How a minibinder meets the surface of FlgN

The surface this binder covers on FlgN, a protein from Halodesulfovibrio, is built from helices and their adjoining loops. Aromatic and other hydrophobic side chains share it with positively charged arginines and polar groups that can form hydrogen bonds. The binder is a 65-residue miniprotein that meets this patch with an N-terminal loop and two helices.

The target sequence is: MRVQPMDELITLLSKQAEQIEKLESHAATLAHDPQQIQRYRCILEEKARLLSGLAHLSQPITKKMPPEKATPVQHMLNRFSQSATTSMRIGSPFYMSALLYPQDHQPGQPNDLQLFIQQLKEQE

The starting binder is: GPDFSMFTEEQWLEEARKAIKKFGELFEELEESEKSTEEDFKNLKEELEFNVKLIEKLYKEQFGN

This is the structural model for those sequences.
Amino acid sequence: MRVQPMDELITLLSKQAEQIEKLESHAATLAHDPQQIQRYRCILEEKARLLSGLAHLSQPITKKMPPEKATPVQHMLNRFSQSATTSMRIGSPFYMSALLYPQDHQPGQPNDLQLFIQQLKEQE
Amino acid sequence: GPDFSMFTEEQWLEEARKAIKKFGELFEELEESEKSTEEDFKNLKEELEFNVKLIEKLYKEQFGN
């Protein structure tokens, strides 16, 4: 039985979102230790690196989708990846840490990638 | 959300200065590129504005009132 492209995409994005949550949880354990500043920066860089590749990683799946569905998905994934790429070019841990989080985000609320995945699930 | 409590005020200010300098360099790259669009400048400006507000917010939370 053939898997629909949207289900395949949701699976891929959910795995990436889980990996990012693990990275953020790990960074949080280091956030109060000045001796761990470089490990903290490395974890934030890995978060940015995962997001920077997200649009490219998703491309084989989105190519299988009808253009009217693929275009807005590609646009959102490109925004995630472009912001992450910019954060690495700047080299700012402030910006890397804020990837996926709007200024008004509150603890306990889903991040932008989690919200996007929820929206994709609702389209099915 | 962001947590930079491990940074001293000097380290925080140095990272903020480096980020602002780097944004300036990225704007210069867009100005010099024949392929850049008005939307590219708008997007980079919005990212800078977000980053400045974030830096200001974190500074007040950690070192100010």
């Amino acid at each position: 039985m053939r898997v629909q492209p949207m289900d395949e995409l949701i699976t891929l994005l959910s795995k990436q979102a889980e990996q990012i949550e693990k990275l953020e949880s790990h960074a949080a354990t280091l956030a109060h230790d000045p001796q761990q500043i470089q490990r903290y920066r490395c974890i934030l860089e890995e978060k940015a690196r995962l997001l920077s590749g997200l649009a490219h990683l998703s491309q084989p799946i989105t190519k299988k989708m009808p253009p009217e569905k693929a275009t807005p998905v590609q646009h959102m994934l490109n925004r995630f990846s472009q912001s992450a790429t910019t954060s690495m070019r700047i080299g700012s841990p402030f910006y890397m840490s804020a990837l996926l989080y709007p200024q008004d985000h509150q603890p306990g609320q889903p991040n932008d990638l989690q919200l996007f995945i929820q929206q994709l699930k609702e389209q099915e | 959300g962001p947590d930079f409590s491990m940074f001293t005020e000097e380290q925080w200010l140095e990272e903020a200065r480096k980020a602002i300098k780097k944004f300036g360099e990225l704007f210069e790259e867009l100005e010099e590129s024949e392929k850049s669009t008005e939307e590219d400048f708008k997007n980079l400006k919005e990212e800078l504005e977000f980053n400045v507000k974030l830096i200001e917010k974190l500074y007040k939370e950690q070192f100010g009132n």

At the start, the binder's loop lies against target A31, H32, I37 and Y40. Helix 1 reaches target R41, R89 and I90, and helix 2 covers target T86, Y95 and A98. All three segments touch target F94.

All structures and outcomes here are model predictions, so experiments might show something different. Each candidate is made from the baseline, meaning the best design so far, and compared with it.

1. Binder K22 in helix 1 rests on target R89 and I90, and binder I55 in helix 2 touches target F94. Would K22W/I55F leave this binder worse at binding the target, or better? Far worse, the prediction says, and the baseline stays. The binder can no longer be placed reliably on the target. Two larger aromatic side chains may crowd the interface, though their effects cannot be separated.

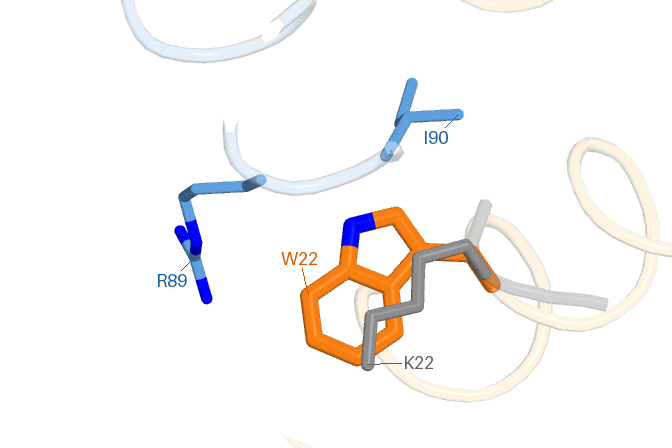
K22W is shown near target R89 and I90, with the old side chain in gray, the new one in orange and target residues in blue. The close-ups each come from a single predicted structure, whose polar contacts are dashed; the text goes by what most predictions agree on, which may be fewer bonds.

2. Binder L54 in helix 2 sits against target F94 and A98. Is L54M worth synthesizing for tighter binding? Probably not, as predicted binding is about the same, and leucine stays. Methionine keeps the contact with target A98 but loses F94, and binder F50 leaves target Q103. This baseline seems to accept a more flexible hydrophobic chain without gaining from it.

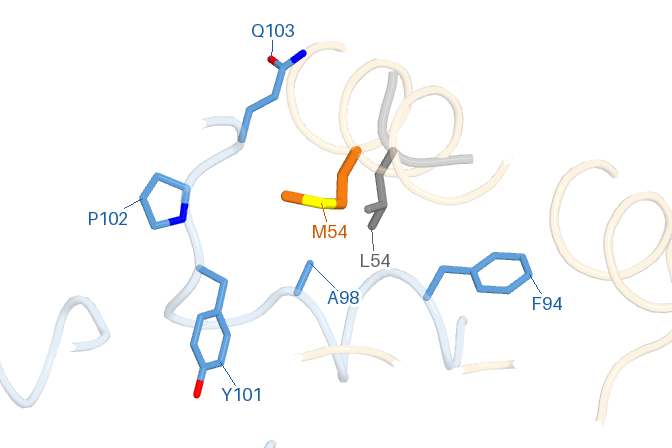
L54M is shown with target F94, A98, Y101, P102 and Q103.

3. In the binder's loop, M6 forms a backbone-to-backbone hydrogen bond with target A31 and nestles among target A31, H32, I37 and Y40. Binder A19 in helix 1 only grazes target I90 and S92. Should we worry that M6Y/A19W harms binding? Yes, binding is predicted to worsen, and both edits are dropped. No dependable bound arrangement emerges. Either new ring could be too bulky for its site.

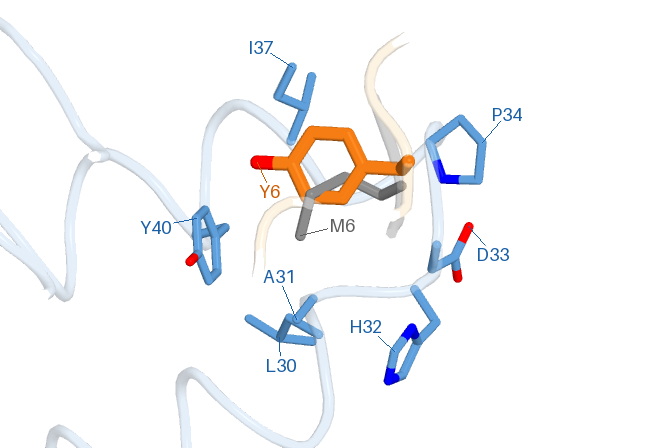
M6Y is shown among target residues including A31, H32, I37 and Y40.

4. Binder K22 lies along both R89 and I90 of the target. Does K22L make a worse binder than the baseline? Yes, it is predicted to bind worse, so lysine stays. Leucine holds on to target I90 but loses R89. Lysine and arginine are both positive, so lysine's advantage probably lies in a long, flexible chain that can span both target residues.

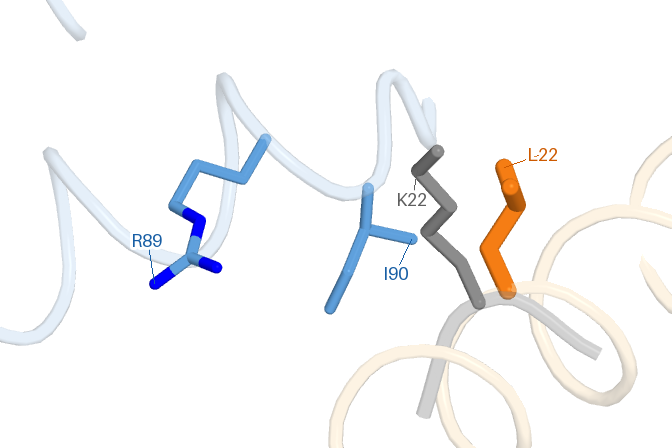
K22L is shown beside target R89 and I90.

5. Binder K53 in helix 2 just brushes target Q103. Is binding preserved, improved or reduced after K53Y? Reduced, according to the model, and the edit is set aside. Tyrosine settles against target Q103, and binder M6 picks up target D33. However, binder D3 loses its hydrogen bond to target H32, and binder E47 no longer rests on target Y95. These distant losses may outweigh the added contacts.

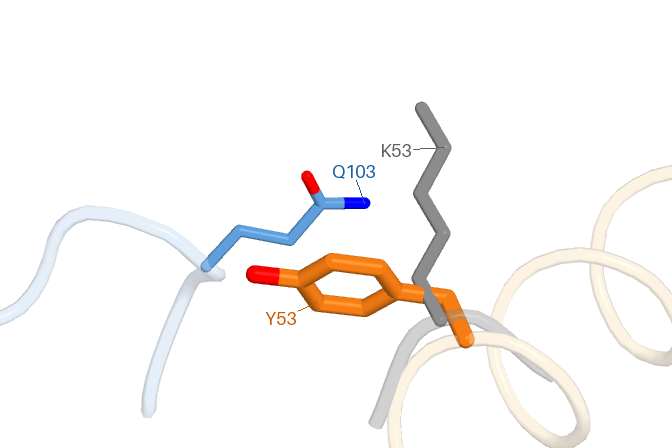
K53Y is shown next to target Q103.

6. Binder W12 in helix 1 leans on target F94. Is W12F a gain, a loss or neutral for binding? It is a predicted gain and becomes the baseline. Phenylalanine still meets target F94, and binder L58 now joins it, although binder F7 loses target P93 and F94 and binder F50 loses target Q103. The smaller ring may let the two helices close more comfortably around target F94.

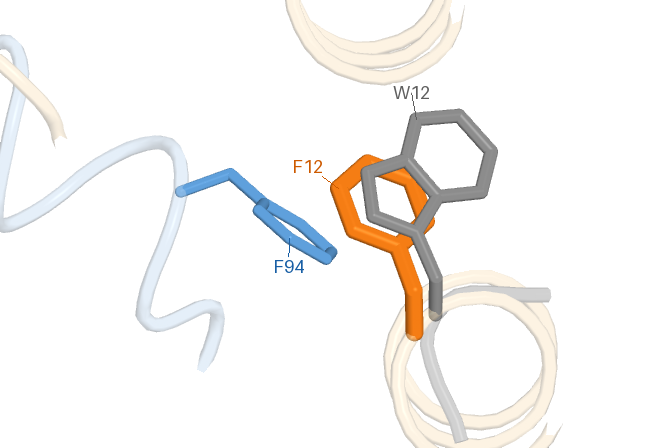
W12F is shown with target F94.

7. Binder P2 in the loop touches target S97, and binder L26 in helix 1 currently rests on target R89. Would P2N/L26D strengthen binding or weaken it? The model expects stronger binding, and both edits enter the baseline. Asparagine makes no lasting target contact, while aspartate stays against target R89 and adds a salt bridge. That charge pair is a tempting explanation, but this candidate alone cannot say which edit helps.

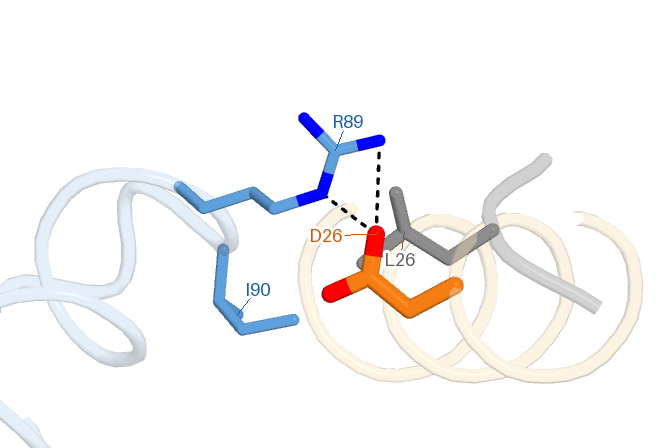
L26D is shown near target R89 and I90.

8. Binder D26 now touches target R89 and pairs with its charge. Is D26Q worth making for a tighter binder? Probably not, since computed binding hardly moves, and aspartate stays. Glutamine keeps contact with target R89 without the salt bridge. Binder F7 regains target F94, while binder E47 loses its hydrogen bond to target T86. Unless these shifts mask its loss, the salt bridge seems to contribute little.

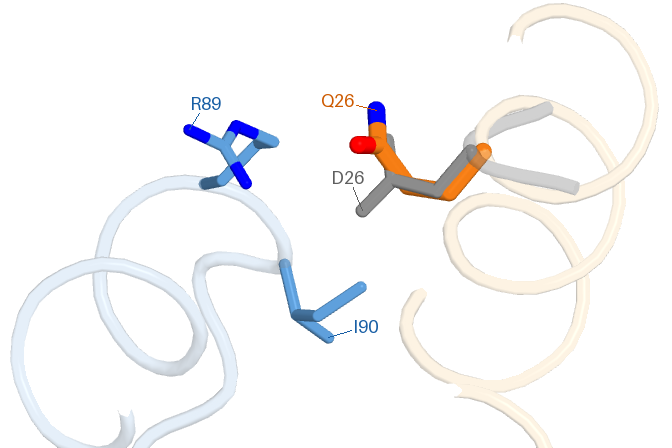
D26Q is shown near target R89 and I90.

9. Binder M6 hydrogen-bonds through its backbone to target A31 and fits among target A31, H32, D33, I37 and Y40. Is there reason to fear that M6R wrecks binding? Yes, predicted binding is far worse, and methionine stays. The model finds no trustworthy placement for the binder. Arginine's large, charged tip probably suits the hydrophobic surface around target I37 and Y40 poorly.

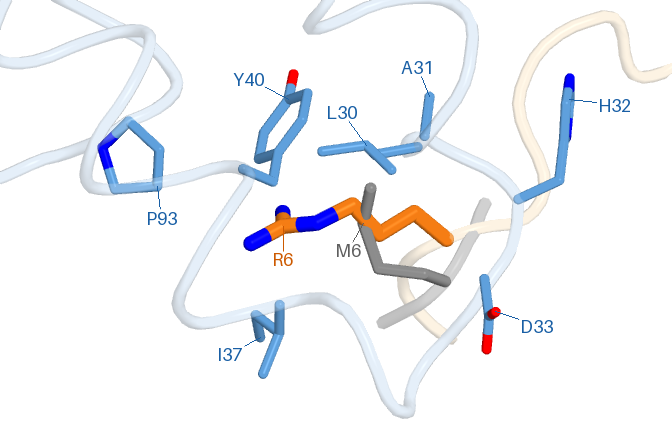
M6R is shown among target residues including A31, H32, D33, I37 and Y40.

10. Binder E15 in helix 1 forms a salt bridge with target R41 and lies against target P93 and F94. Is the binder worse than the baseline after E15W? Yes, it is predicted to bind far worse, and the edit is dropped. Its position on the target becomes uncertain. Tryptophan removes the charge that complements target R41 and adds considerable bulk, either of which could be responsible.

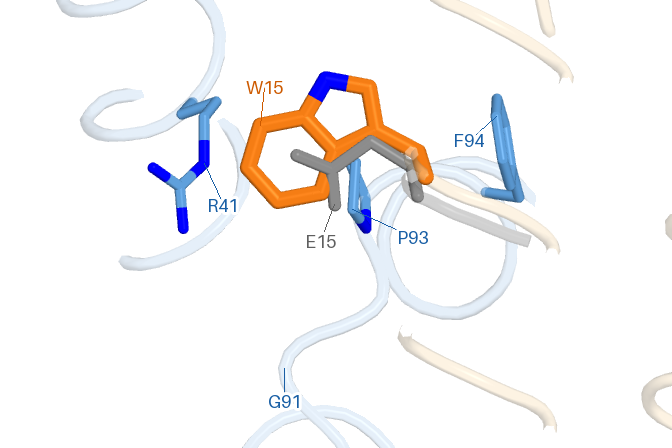
E15W is shown with target R41, G91, P93 and F94.

11. Binder E15 pairs with target R41 and touches target P93 and F94, while binder A19, a helical turn away, skims target I90 and S92. Does E15W/A19T preserve, improve or reduce binding? It sharply reduces predicted binding, so the baseline holds. Tryptophan contacts target R41, G91, P93 and F94, and threonine meets target I90. The salt bridge is gone, however, and binder M6 and K22 lose target D33 and R89, respectively. Added packing seems a poor substitute for this charge pair.

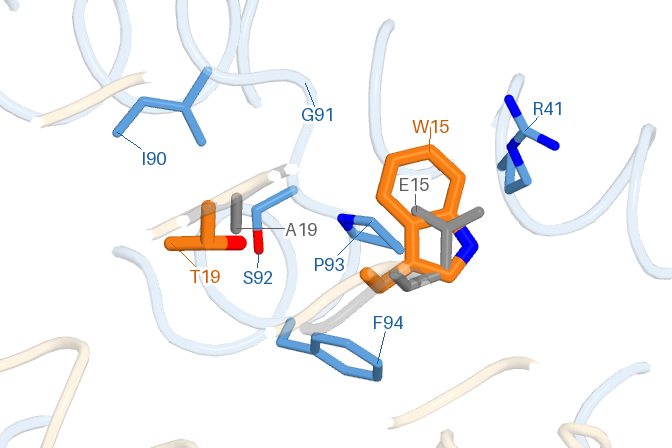
E15W/A19T is shown with target R41, I90, G91, S92, P93 and F94.

12. Binder F12 sets its ring against target F94. Does F12I count as a gain, a loss or neutral? It is a large predicted loss, and phenylalanine stays. The modelled complex is too uncertain for its contacts to be read. With tryptophan and isoleucine both behind phenylalanine, this position appears to prefer a flat aromatic ring of modest size.

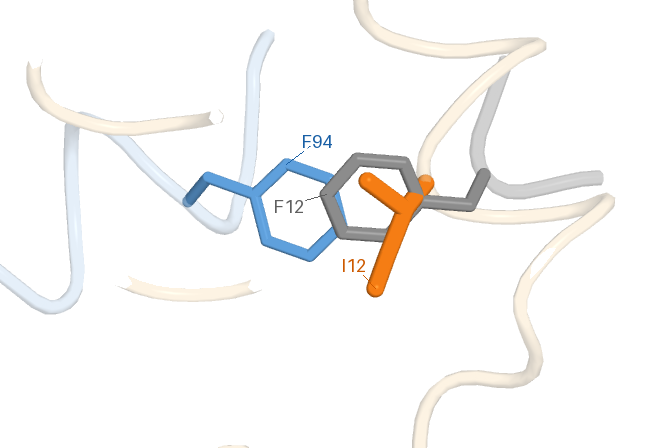
F12I is shown beside target F94.

13. In the loop, binder F4 touches target Y40, P93, F94 and S97, and binder S5 hydrogen-bonds to target H32 and the backbone of target A31. Would F4W/S5L help binding or hurt it? It is predicted to hurt badly, and neither edit is kept. Tryptophan makes only glancing contact with target Y40 and S97, leucine scarcely reaches target A31, and binder M6 loses target D33. The larger ring may fit poorly, and leucine lacks serine's hydroxyl, but the blame cannot be divided.

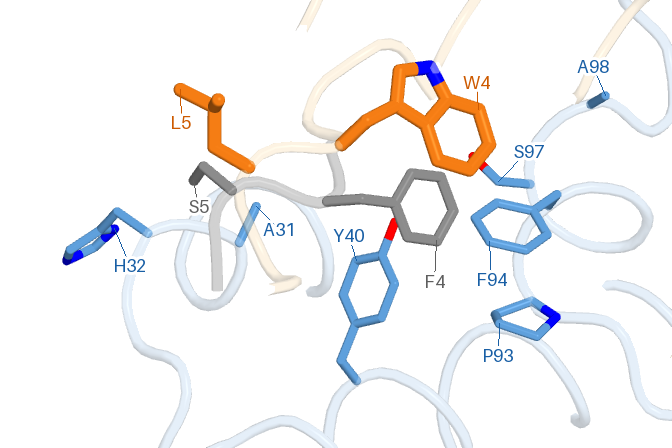
F4W/S5L is shown among target residues including A31, H32, Y40, P93, F94 and S97.

14. Binder D26 rests on target R89 and forms a salt bridge with it. Is D26L worth synthesizing if the goal is tighter binding? Yes, predicted binding is far better, and this becomes the baseline. The restored leucine lies against target I90, suggesting that hydrophobic contact is worth more here than a charge pair. This design differs from candidate 6 only by P2N, which points to that edit as the source of candidate 7's gain. The contacts do not explain why it helps.

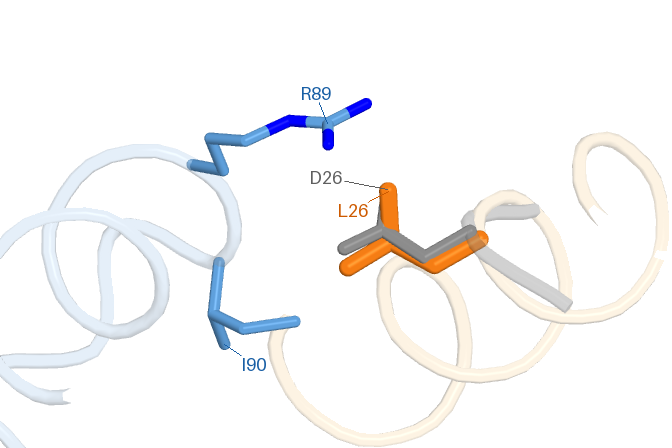
D26L is shown near target R89 and I90.

15. Binder L54 still touches target F94 and A98. Should we worry about L54M on this baseline? Yes, binding is predicted to fall steeply, and leucine stays. Methionine keeps both contacts, but binder F50, one turn away, loses its packing against target Y95 and Q103 and its backbone hydrogen bond with the latter. Disturbing this now more engaged neighbor may explain why an edit that is neutral in candidate 2 is costly here.

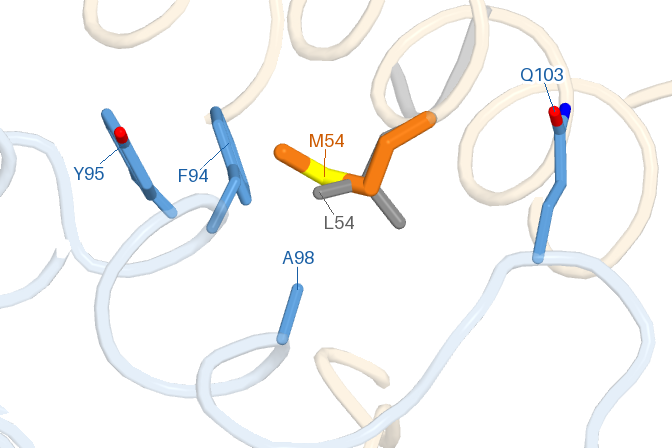
L54M is shown with target F94, Y95, A98 and Q103.

16. Binder K22 spans target R89 and I90. Binder F50 in helix 2 contacts target Y95, A98 and Q103, with a backbone hydrogen bond to that glutamine. Does K22R/F50R bind less well than the baseline? Yes, the model expects weaker binding, and both edits are dropped. Binder R22 keeps only target I90, and binder R50 finds no stable partner, although binder L26 gains target R89. Losing the aromatic ring is a plausible cause, but neither edit is tested alone.

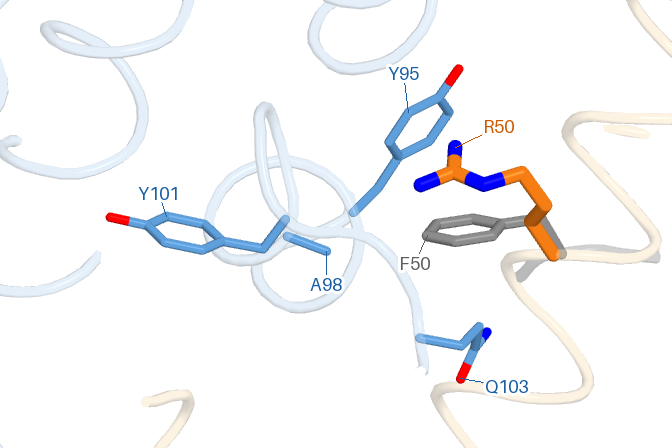
F50R is shown with target Y95, A98, Y101 and Q103.

17. Binder N51 in helix 2 sits against target Y95. Is binding preserved, improved or reduced by N51I? Greatly reduced in the prediction, so asparagine stays. Isoleucine still touches target Y95, but binder E47 loses its hydrogen bond to that tyrosine. A branched, nonpolar side chain may upset the polar surroundings of the tyrosine's hydroxyl.

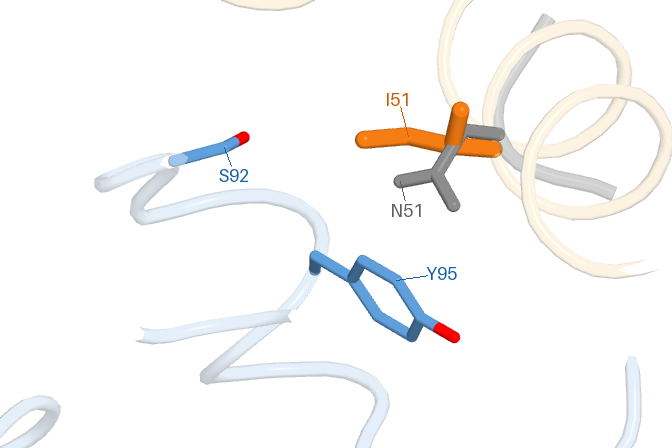
N51I is shown near target S92 and Y95.

18. Binder K57 in helix 2 hydrogen-bonds to the backbone of target Q103. Is K57L a gain, a loss or neutral? It is a computed loss, and lysine stays. Leucine has no persistent target contact. The hydrogen bonds from binder E47 to target T86 and from binder F50 to target Q103 also disappear. Lysine's amino group probably helps secure this target loop, which a hydrocarbon side chain cannot do in the same way.

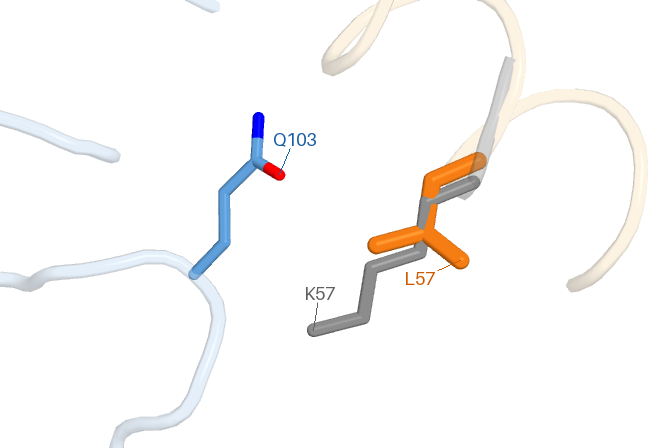
K57L is shown next to target Q103.

19. Binder D3 in the loop touches target A31 and makes a backbone hydrogen bond to target Y40. Binder E47 in helix 2 rests on target T86 and hydrogen-bonds to it and to target Y95. Would D3Y/E47D tighten the binder's hold on the target or loosen it? Neither, as predicted binding is about the same, and the baseline stays. Tyrosine keeps only the backbone bond to target Y40, the shorter aspartate keeps only the bond to target Y95, and binder L26 gains target R89. The surviving bonds may be the ones that matter, or the edits may offset each other.

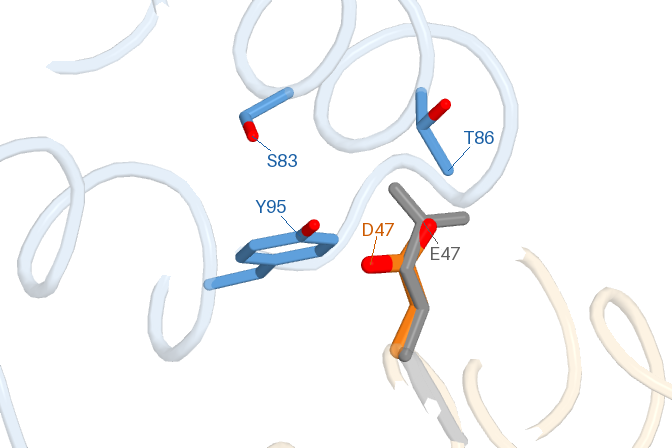
E47D is shown with target S83, T86 and Y95.

The best design overall is candidate 14, which is predicted to bind far better than the start and has a confidently modelled interface. It carries P2N/W12F, with position 26 back at its original leucine.

Its sequence is: GNDFSMFTEEQFLEEARKAIKKFGELFEELEESEKSTEEDFKNLKEELEFNVKLIEKLYKEQFGN

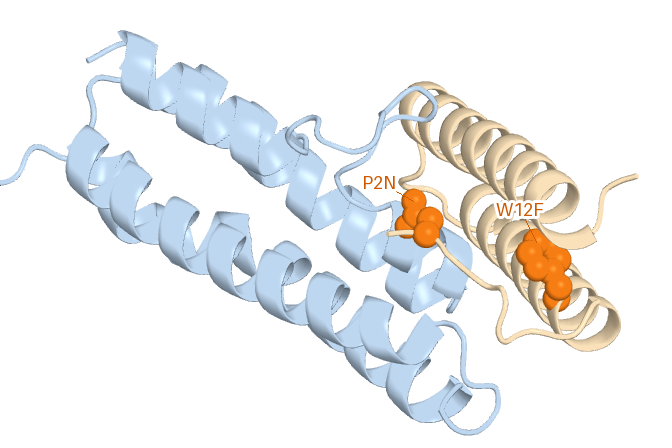
The whole final complex shows the target in pale blue and the binder in pale orange, with the P2N/W12F side chains as orange spheres.

The predictions favor a binder that surrounds target F94 with closely fitted hydrophobic side chains, here binder F4, F7, F12, L54, I55 and L58. Position 12 does best with phenylalanine, and position 54 is safer with leucine than methionine. Nearby, binder L26 covers target I90, binder K22 spans target R89 and I90, and binder F50 lies across target Y95, A98 and Q103. In the binder's loop, the favored set is N2, F4, S5 and M6, with serine supplying hydrogen bonds and methionine reaching target I37 and Y40.

Polar groups are favored at particular sites: an acid at binder position 15 for target R41, a hydrogen-bonding acid at 47 with asparagine at 51 for target Y95, and lysine at 57 for the backbone of target Q103. The predictions argue against replacing binder E15, N51 or K57 with hydrophobic residues, putting a charge in place of binder M6 or L26, and adding large rings simply to cover more of the target.